Nanobody mutations at a helical face of a GINS family protein

The target is a DNA replication complex GINS family protein from Nitrosopumilaceae, possibly a single domain of it. The site is a helical surface that mixes hydrophobic and polar side chains, and the binder is a 117-residue nanobody.

Target sequence: MENIKELIEEINSRKPKDYEKMSIKEVSNELHKVMEFEQMIVKKIKLFEDDHQEPDLIKYAKMIYKKIIERETSLIQETYLKKIDSQYLNS

Starting nanobody: QVQLQESGGGLVQPGGSLRLSCAASGSISSFDMLGWYRQAPGKQRELVAAILSTGFIKYADSVKGRFTISRDNAKNTVYLQMNSLKPEDTAVYYCTAYDLDRDVMYWGQGTQVTVSS

Numbering is sequential along each chain, rather than by an antibody scheme. All structures are models, and all binding effects are predicted from them, not measured.

Initially, the binder's CDR2 loop meets target Gln77, Glu78, Tyr80 and Leu81, while CDR3 covers target Ile24, Lys25, Tyr80, Ile84, Gln87 and Tyr88. Binder framework Tyr37 hydrogen-bonds to target Asp85. Each step mutates the working design, meaning the best binder so far, and is compared with it.

Step 1. With T54R and F56V in CDR2, the binder is predicted to underperform the working design. Arg54 trades threonine's hydrogen bond to target Gln77 for one to target His32, and packs against target Met35. Phe56 lay across target Gln77, Glu78 and Leu81, whereas valine reaches only Gln77. Losing the ring plausibly costs buried surface, though the mutations are not separated. Both are dropped.

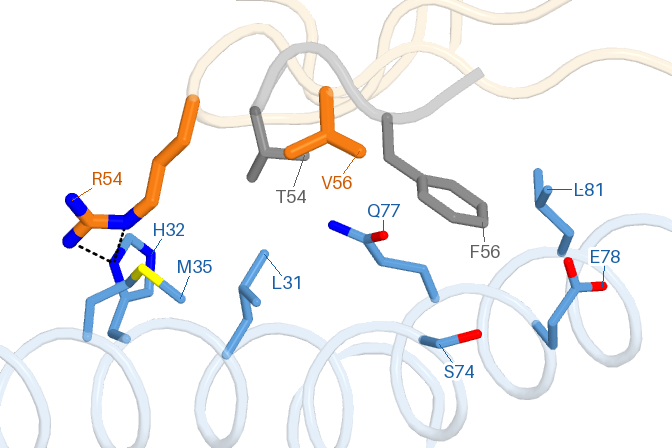
T54R and F56V near target His32, Met35, Gln77 and Leu81, with old side chains gray, new ones orange and target residues blue. Here and below, any dashes link polar atoms that lie close in one sampled model; only those that persist from model to model count as bonds in the text.

Step 2. Carrying M105F in CDR3, the modelled complex appears less stable. Phenylalanine touches target Ile84 and Tyr88 as methionine did, but binder Asp103 loses a hydrogen bond to Tyr88 and binder Tyr98 leaves target Tyr80. The rigid ring may disturb its neighbors, and Met105 stays.

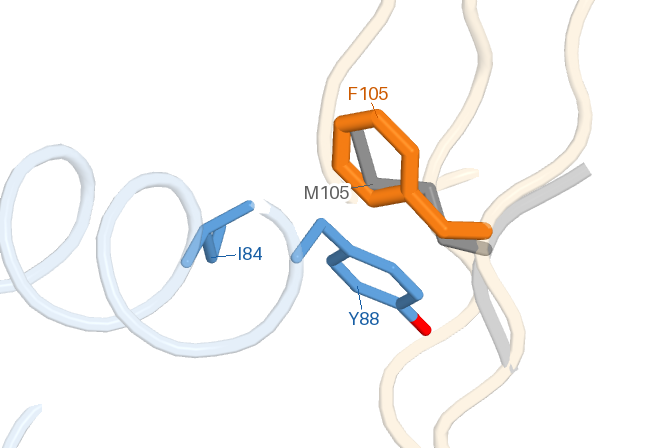
M105F beside target Ile84 and Tyr88.

Step 3. Predicted affinity for the F56Y, M105F variant goes down. Tyr56 keeps target Gln77 and Leu81 and hydrogen-bonds to target Glu78, while Phe105 adds target Gln87. Binder Tyr98, however, loses target Tyr80 and Tyr88. Since M105F is unfavorable alone, the result says little about Tyr56. Neither is kept.

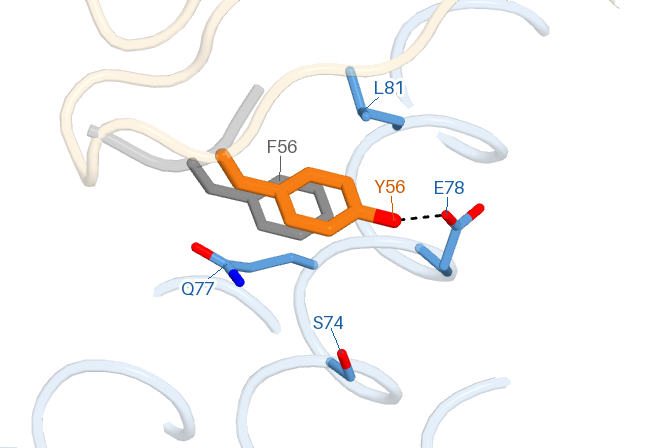
F56Y near target Gln77, Glu78 and Leu81.

Step 4. With T54N and Y98S, predicted target engagement is greatly reduced. No reliable bound arrangement emerges, so new contacts cannot be read. Binder Thr54 had bonded to target Gln77, and Tyr98 in CDR3 had spanned target Ile24, Tyr80, Ile84 and Tyr88. Serine is probably too small to cover that hydrophobic patch, though Asn54 may contribute. The pair is discarded.

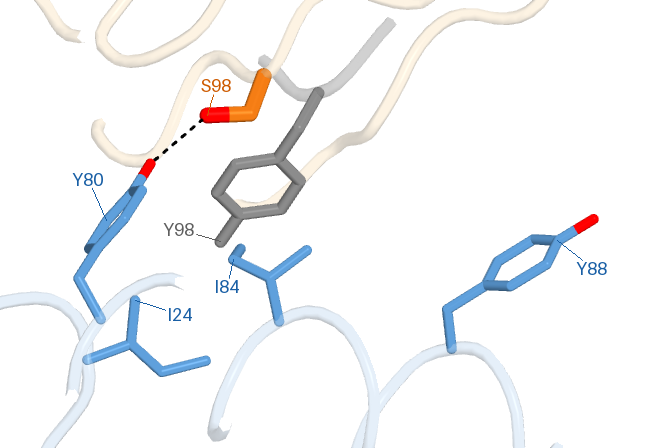
Y98S with target Ile24, Tyr80, Ile84 and Tyr88.

Step 5. With D99S and M105K in CDR3, the binder is predicted to outperform the working design. Residue 99 has no lasting target contact in either form. Lys105 gives up methionine's packing on target Tyr88 but keeps Ile84, and hydrogen-bonds to the target backbone at Ile84 and Asp85. Lysine offers a greasy stem with a polar tip, which may suit this spot, although its effect is not isolated. Both mutations are carried forward.

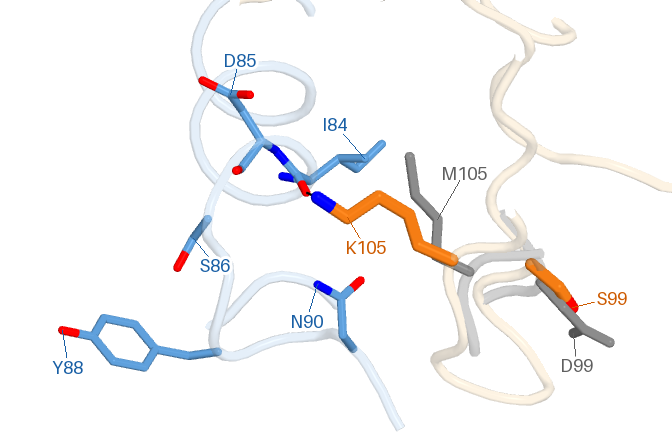
M105K and D99S, with target Ile84, Asp85 and Tyr88.

Step 6. Carrying A50Y and K105N, the complex appears far less stable in prediction. The models settle on no dependable placement. Binder Ala50 in CDR2 sat against target Leu81, where tyrosine may not fit, and asparagine may be too short for lysine's backbone bonds. Either could be responsible, and both are dropped.

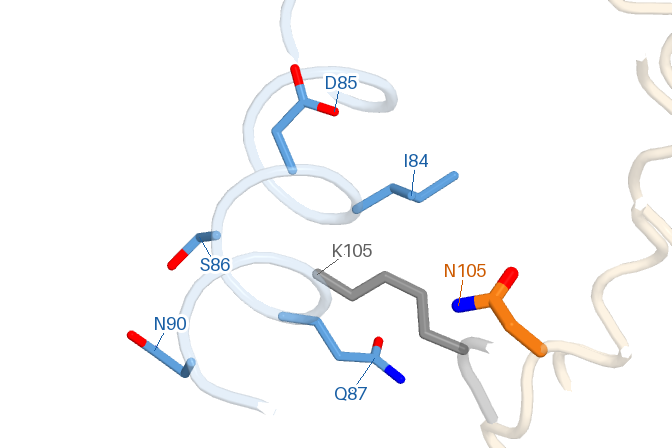
K105N near target Ile84, Asp85 and Gln87.

Step 7. Predicted affinity for the D32F, K105H variant falls. The binder shifts, and Phe32 in CDR1 adds target Ser28 and Leu31 to aspartate's contact with Tyr80. His105 replaces lysine's backbone bonds with a hydrogen bond to target Tyr88, packing on Ile24, Ile84 and Tyr88. Contacts with target Glu78, Leu81 and Asp85 are lost elsewhere, perhaps outweighing these gains. The working design is unchanged.

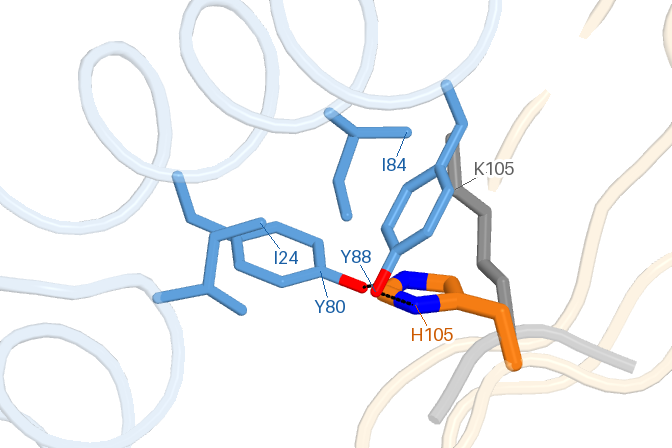
K105H near target Ile24, Tyr80, Ile84 and Tyr88, with the old binder laid onto the new pose.

Step 8. With L52F and F56Y in CDR2, predicted engagement improves. The binder repositions, and Phe52 adds target Leu31 to leucine's contacts with Gln77, Tyr80 and Leu81. Residue 56 moves to a different patch, where tyrosine packs among target Leu31, Val34, Met35, Ile69 and Thr73 and hydrogen-bonds to Glu38. A ring with a hydroxyl suits a hydrophobic surface edged by an acid. Tyr56 did not reach this patch in step 3, so the mutations may cooperate. Both join the working design.

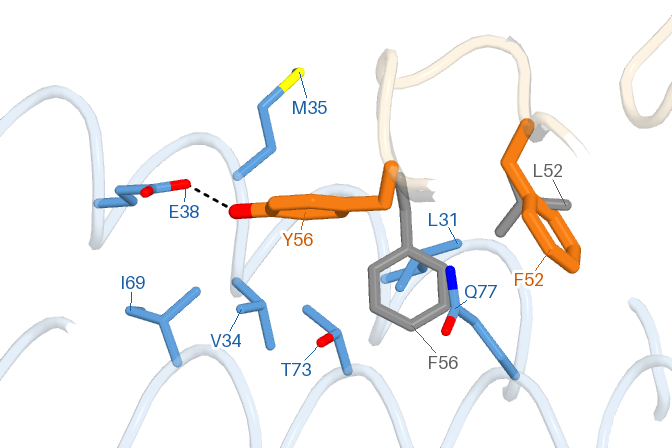
L52F and F56Y with target Leu31, Val34, Met35, Glu38 and Ile69, the old binder laid onto the new pose.

Step 9. With A50S and Y98S, the binder is predicted to underperform by a wide margin. Its position on the target becomes uncertain. Binder Ala50 only grazed target Leu81, whereas Tyr98 covered target Ile24, Tyr80 and Ile84. The echo of step 4 points toward the missing ring, without isolating it. Neither mutation is retained.

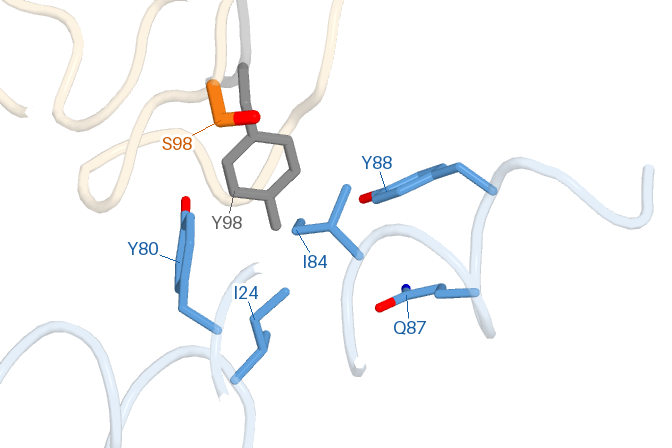
Y98S facing target Ile24, Tyr80 and Ile84.

Step 10. Carrying S53R and Y56R in CDR2, the modelled complex appears much less stable. Ser53 brushed target His32, and Arg53 finds no steady partner. Arg56 forms a salt bridge with target Glu38 and keeps Thr73, but abandons Leu31, Val34, Met35 and Ile69. Charge pairing apparently cannot replace that hydrophobic packing, and the pair is dropped.

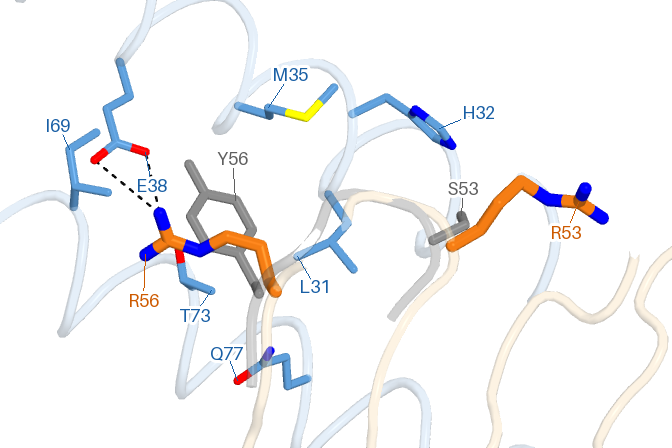
S53R and Y56R near target Leu31, His32, Met35, Glu38 and Thr73.

Step 11. Predicted affinity for the K105N variant drops sharply. In the current pose, binder Lys105 forms a salt bridge with target Asp85 and a backbone hydrogen bond with Tyr88. Asparagine still touches target Ile84 and Tyr88 but makes neither bond. The binder also shifts, taking its Phe52 off target Leu31. A short amide seems unable to hold this end of the interface, so lysine stays.

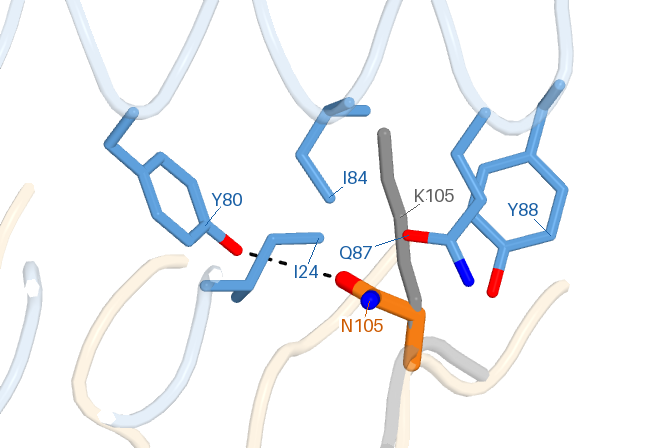
K105N near target Ile84, Gln87 and Tyr88, with the old binder laid onto the new pose.

Step 12. With S99D, which restores the starting residue, predicted engagement increases. Neither side chain holds a target contact, so direct interactions do not explain the gain. Binder Asp32 acquires hydrogen bonds to target Ser28 and Tyr80, possibly through a change in loop shape. In hindsight, M105K is the likelier source of the gain in step 5. Asp99 is carried forward.

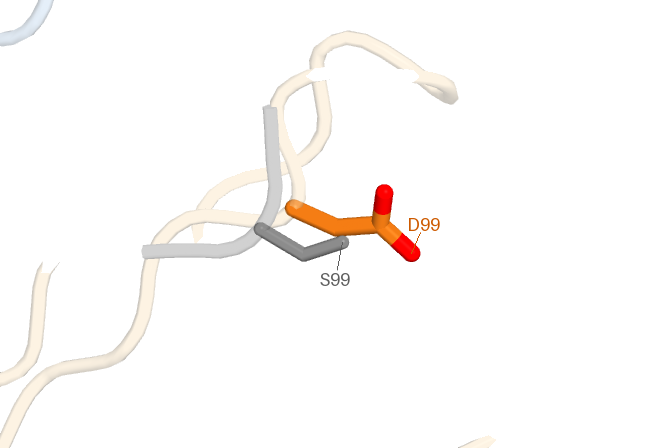
S99D, with no target residue close enough to be drawn.

Step 13. With F52N and I57Y in CDR2, the binder is predicted to fall far below the working design. Asn52 retains target Leu31 but loses the ring's contacts with Gln77, Tyr80 and Leu81. Residue 57 only skims target Gln77 before and after, making the small polar residue at 52 the likelier cause. Both are discarded.

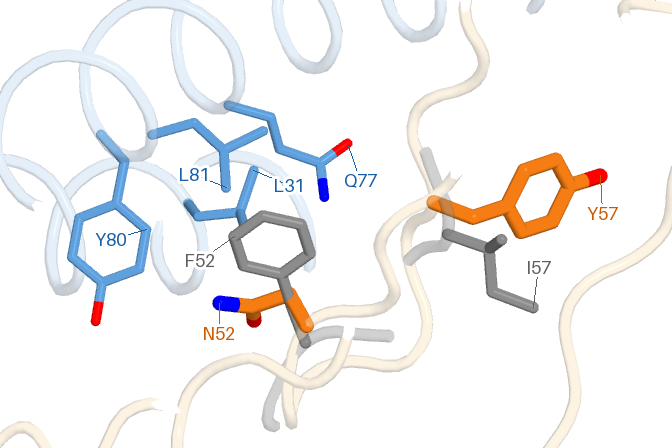
F52N and I57Y near target Leu31, Gln77, Tyr80 and Leu81.

Step 14. Carrying F52W and K105H, the modelled complex appears more stable. Trp52 meets the same target residues as phenylalanine (Leu31, Gln77, Tyr80 and Leu81), and its larger ring may fill the space more fully. The backbone of binder Ile57 gains a hydrogen bond to Gln77. His105 keeps target Ile84 but lacks the Asp85 salt bridge, so that bridge is dispensable here. The credit cannot be divided, and both enter the working design.

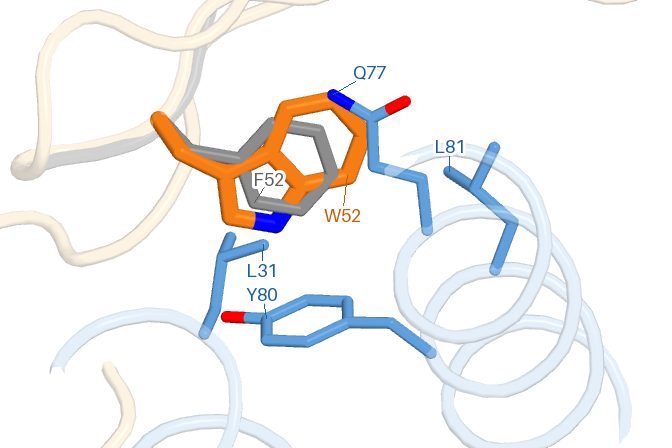
F52W among target Leu31, Gln77, Tyr80 and Leu81.

Step 15. Predicted affinity for the W52T, T54P variant goes down steeply. Of tryptophan's target partners, Thr52 keeps only Leu31. Pro54 retains target His32 and Met35 but loses Leu31, and binder Ile57 no longer bonds to target Gln77. As in step 13, a small residue at 52 probably leaves a gap, and proline may also constrain the loop. Neither is kept.

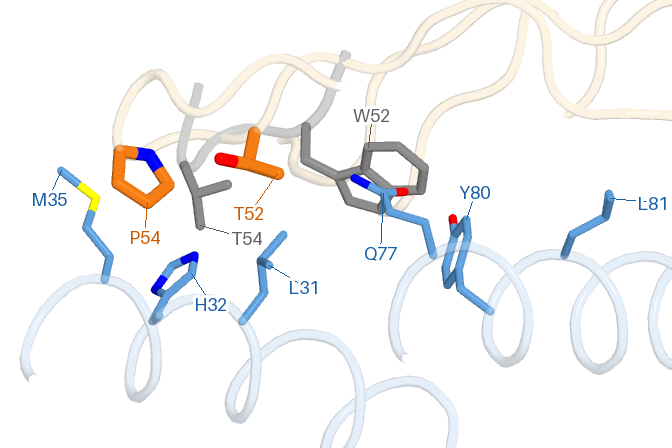
W52T and T54P near target Leu31, His32, Met35, Gln77 and Tyr80.

Step 16. With Y56L and K58E in CDR2, predicted engagement is much reduced. No convincing complex is obtained. Leucine cannot supply tyrosine's hydrogen bond to target Glu38. Binder Lys58 had packed on target Gln77 and Leu81, and glutamate would put negative charge near target Glu78. Either explanation is plausible, and both mutations are dropped.

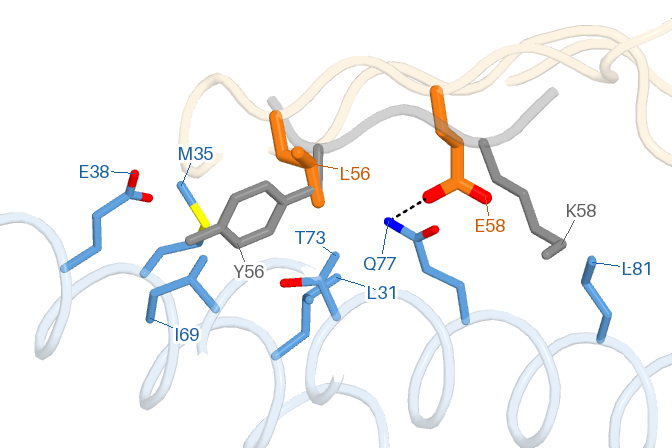
Y56L and K58E with target Met35, Glu38, Gln77 and Leu81.

Step 17. With W52D and Y98H, the binder is predicted to underperform heavily. The models give no trustworthy pose. Aspartate would bring a charge to target Leu31, Tyr80 and Leu81, where tryptophan packed, while histidine offers target Ile24, Tyr80 and Ile84 a smaller, more polar ring. The two effects are not separated, and the working design stands.

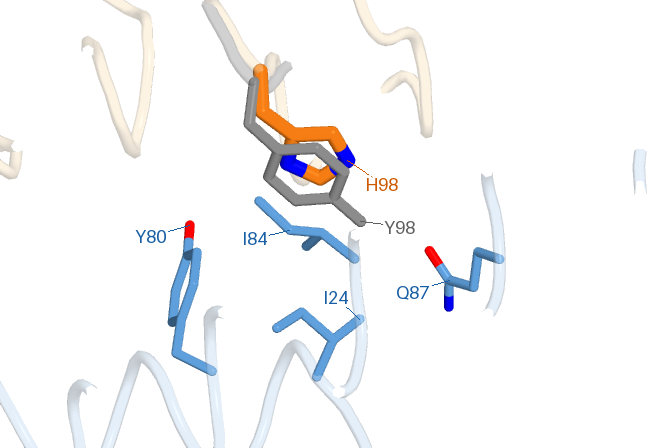
Y98H near target Ile24, Tyr80 and Ile84, with the variant laid onto the earlier design's pose.

The best design overall comes from step 14 and differs from the start by L52W, F56Y and M105H. Its interface is confidently modelled, and its predicted binding is far better than the starting nanobody's.

Final sequence: QVQLQESGGGLVQPGGSLRLSCAASGSISSFDMLGWYRQAPGKQRELVAAIWSTGYIKYADSVKGRFTISRDNAKNTVYLQMNSLKPEDTAVYYCTAYDLDRDVHYWGQGTQVTVSS

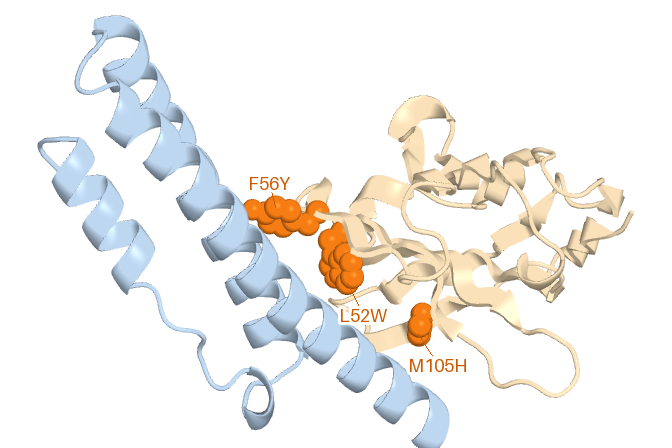
The final complex, with the target pale blue, the binder pale orange and side chains that differ from the start as orange spheres.

For this target, the predictions favor three aromatic anchors on the binder. Position 52 does best with a large ring against target Leu31, Gln77, Tyr80 and Leu81. Position 56 favors tyrosine, covering the patch around target Val34, Met35 and Ile69 while bonding to Glu38. Tyr98 covers target Ile24, Tyr80 and Ile84. These preferences rest on paired mutations, so individual contributions remain inferred.

Around the anchors, the favored design keeps binder Asp32 bonded to target Ser28 and Tyr80, Tyr37 bonded to target Asp85, and Thr54 and Lys58 packed against the helices. Binder position 105, beside target Ile84, accommodates lysine or, alongside Trp52, histidine. Aspartate is preferred to serine at 99 despite making no steady contact. The predictions argue against small or charged replacements for the anchors, against phenylalanine or asparagine at 105, and against trading broad hydrophobic packing for a salt bridge.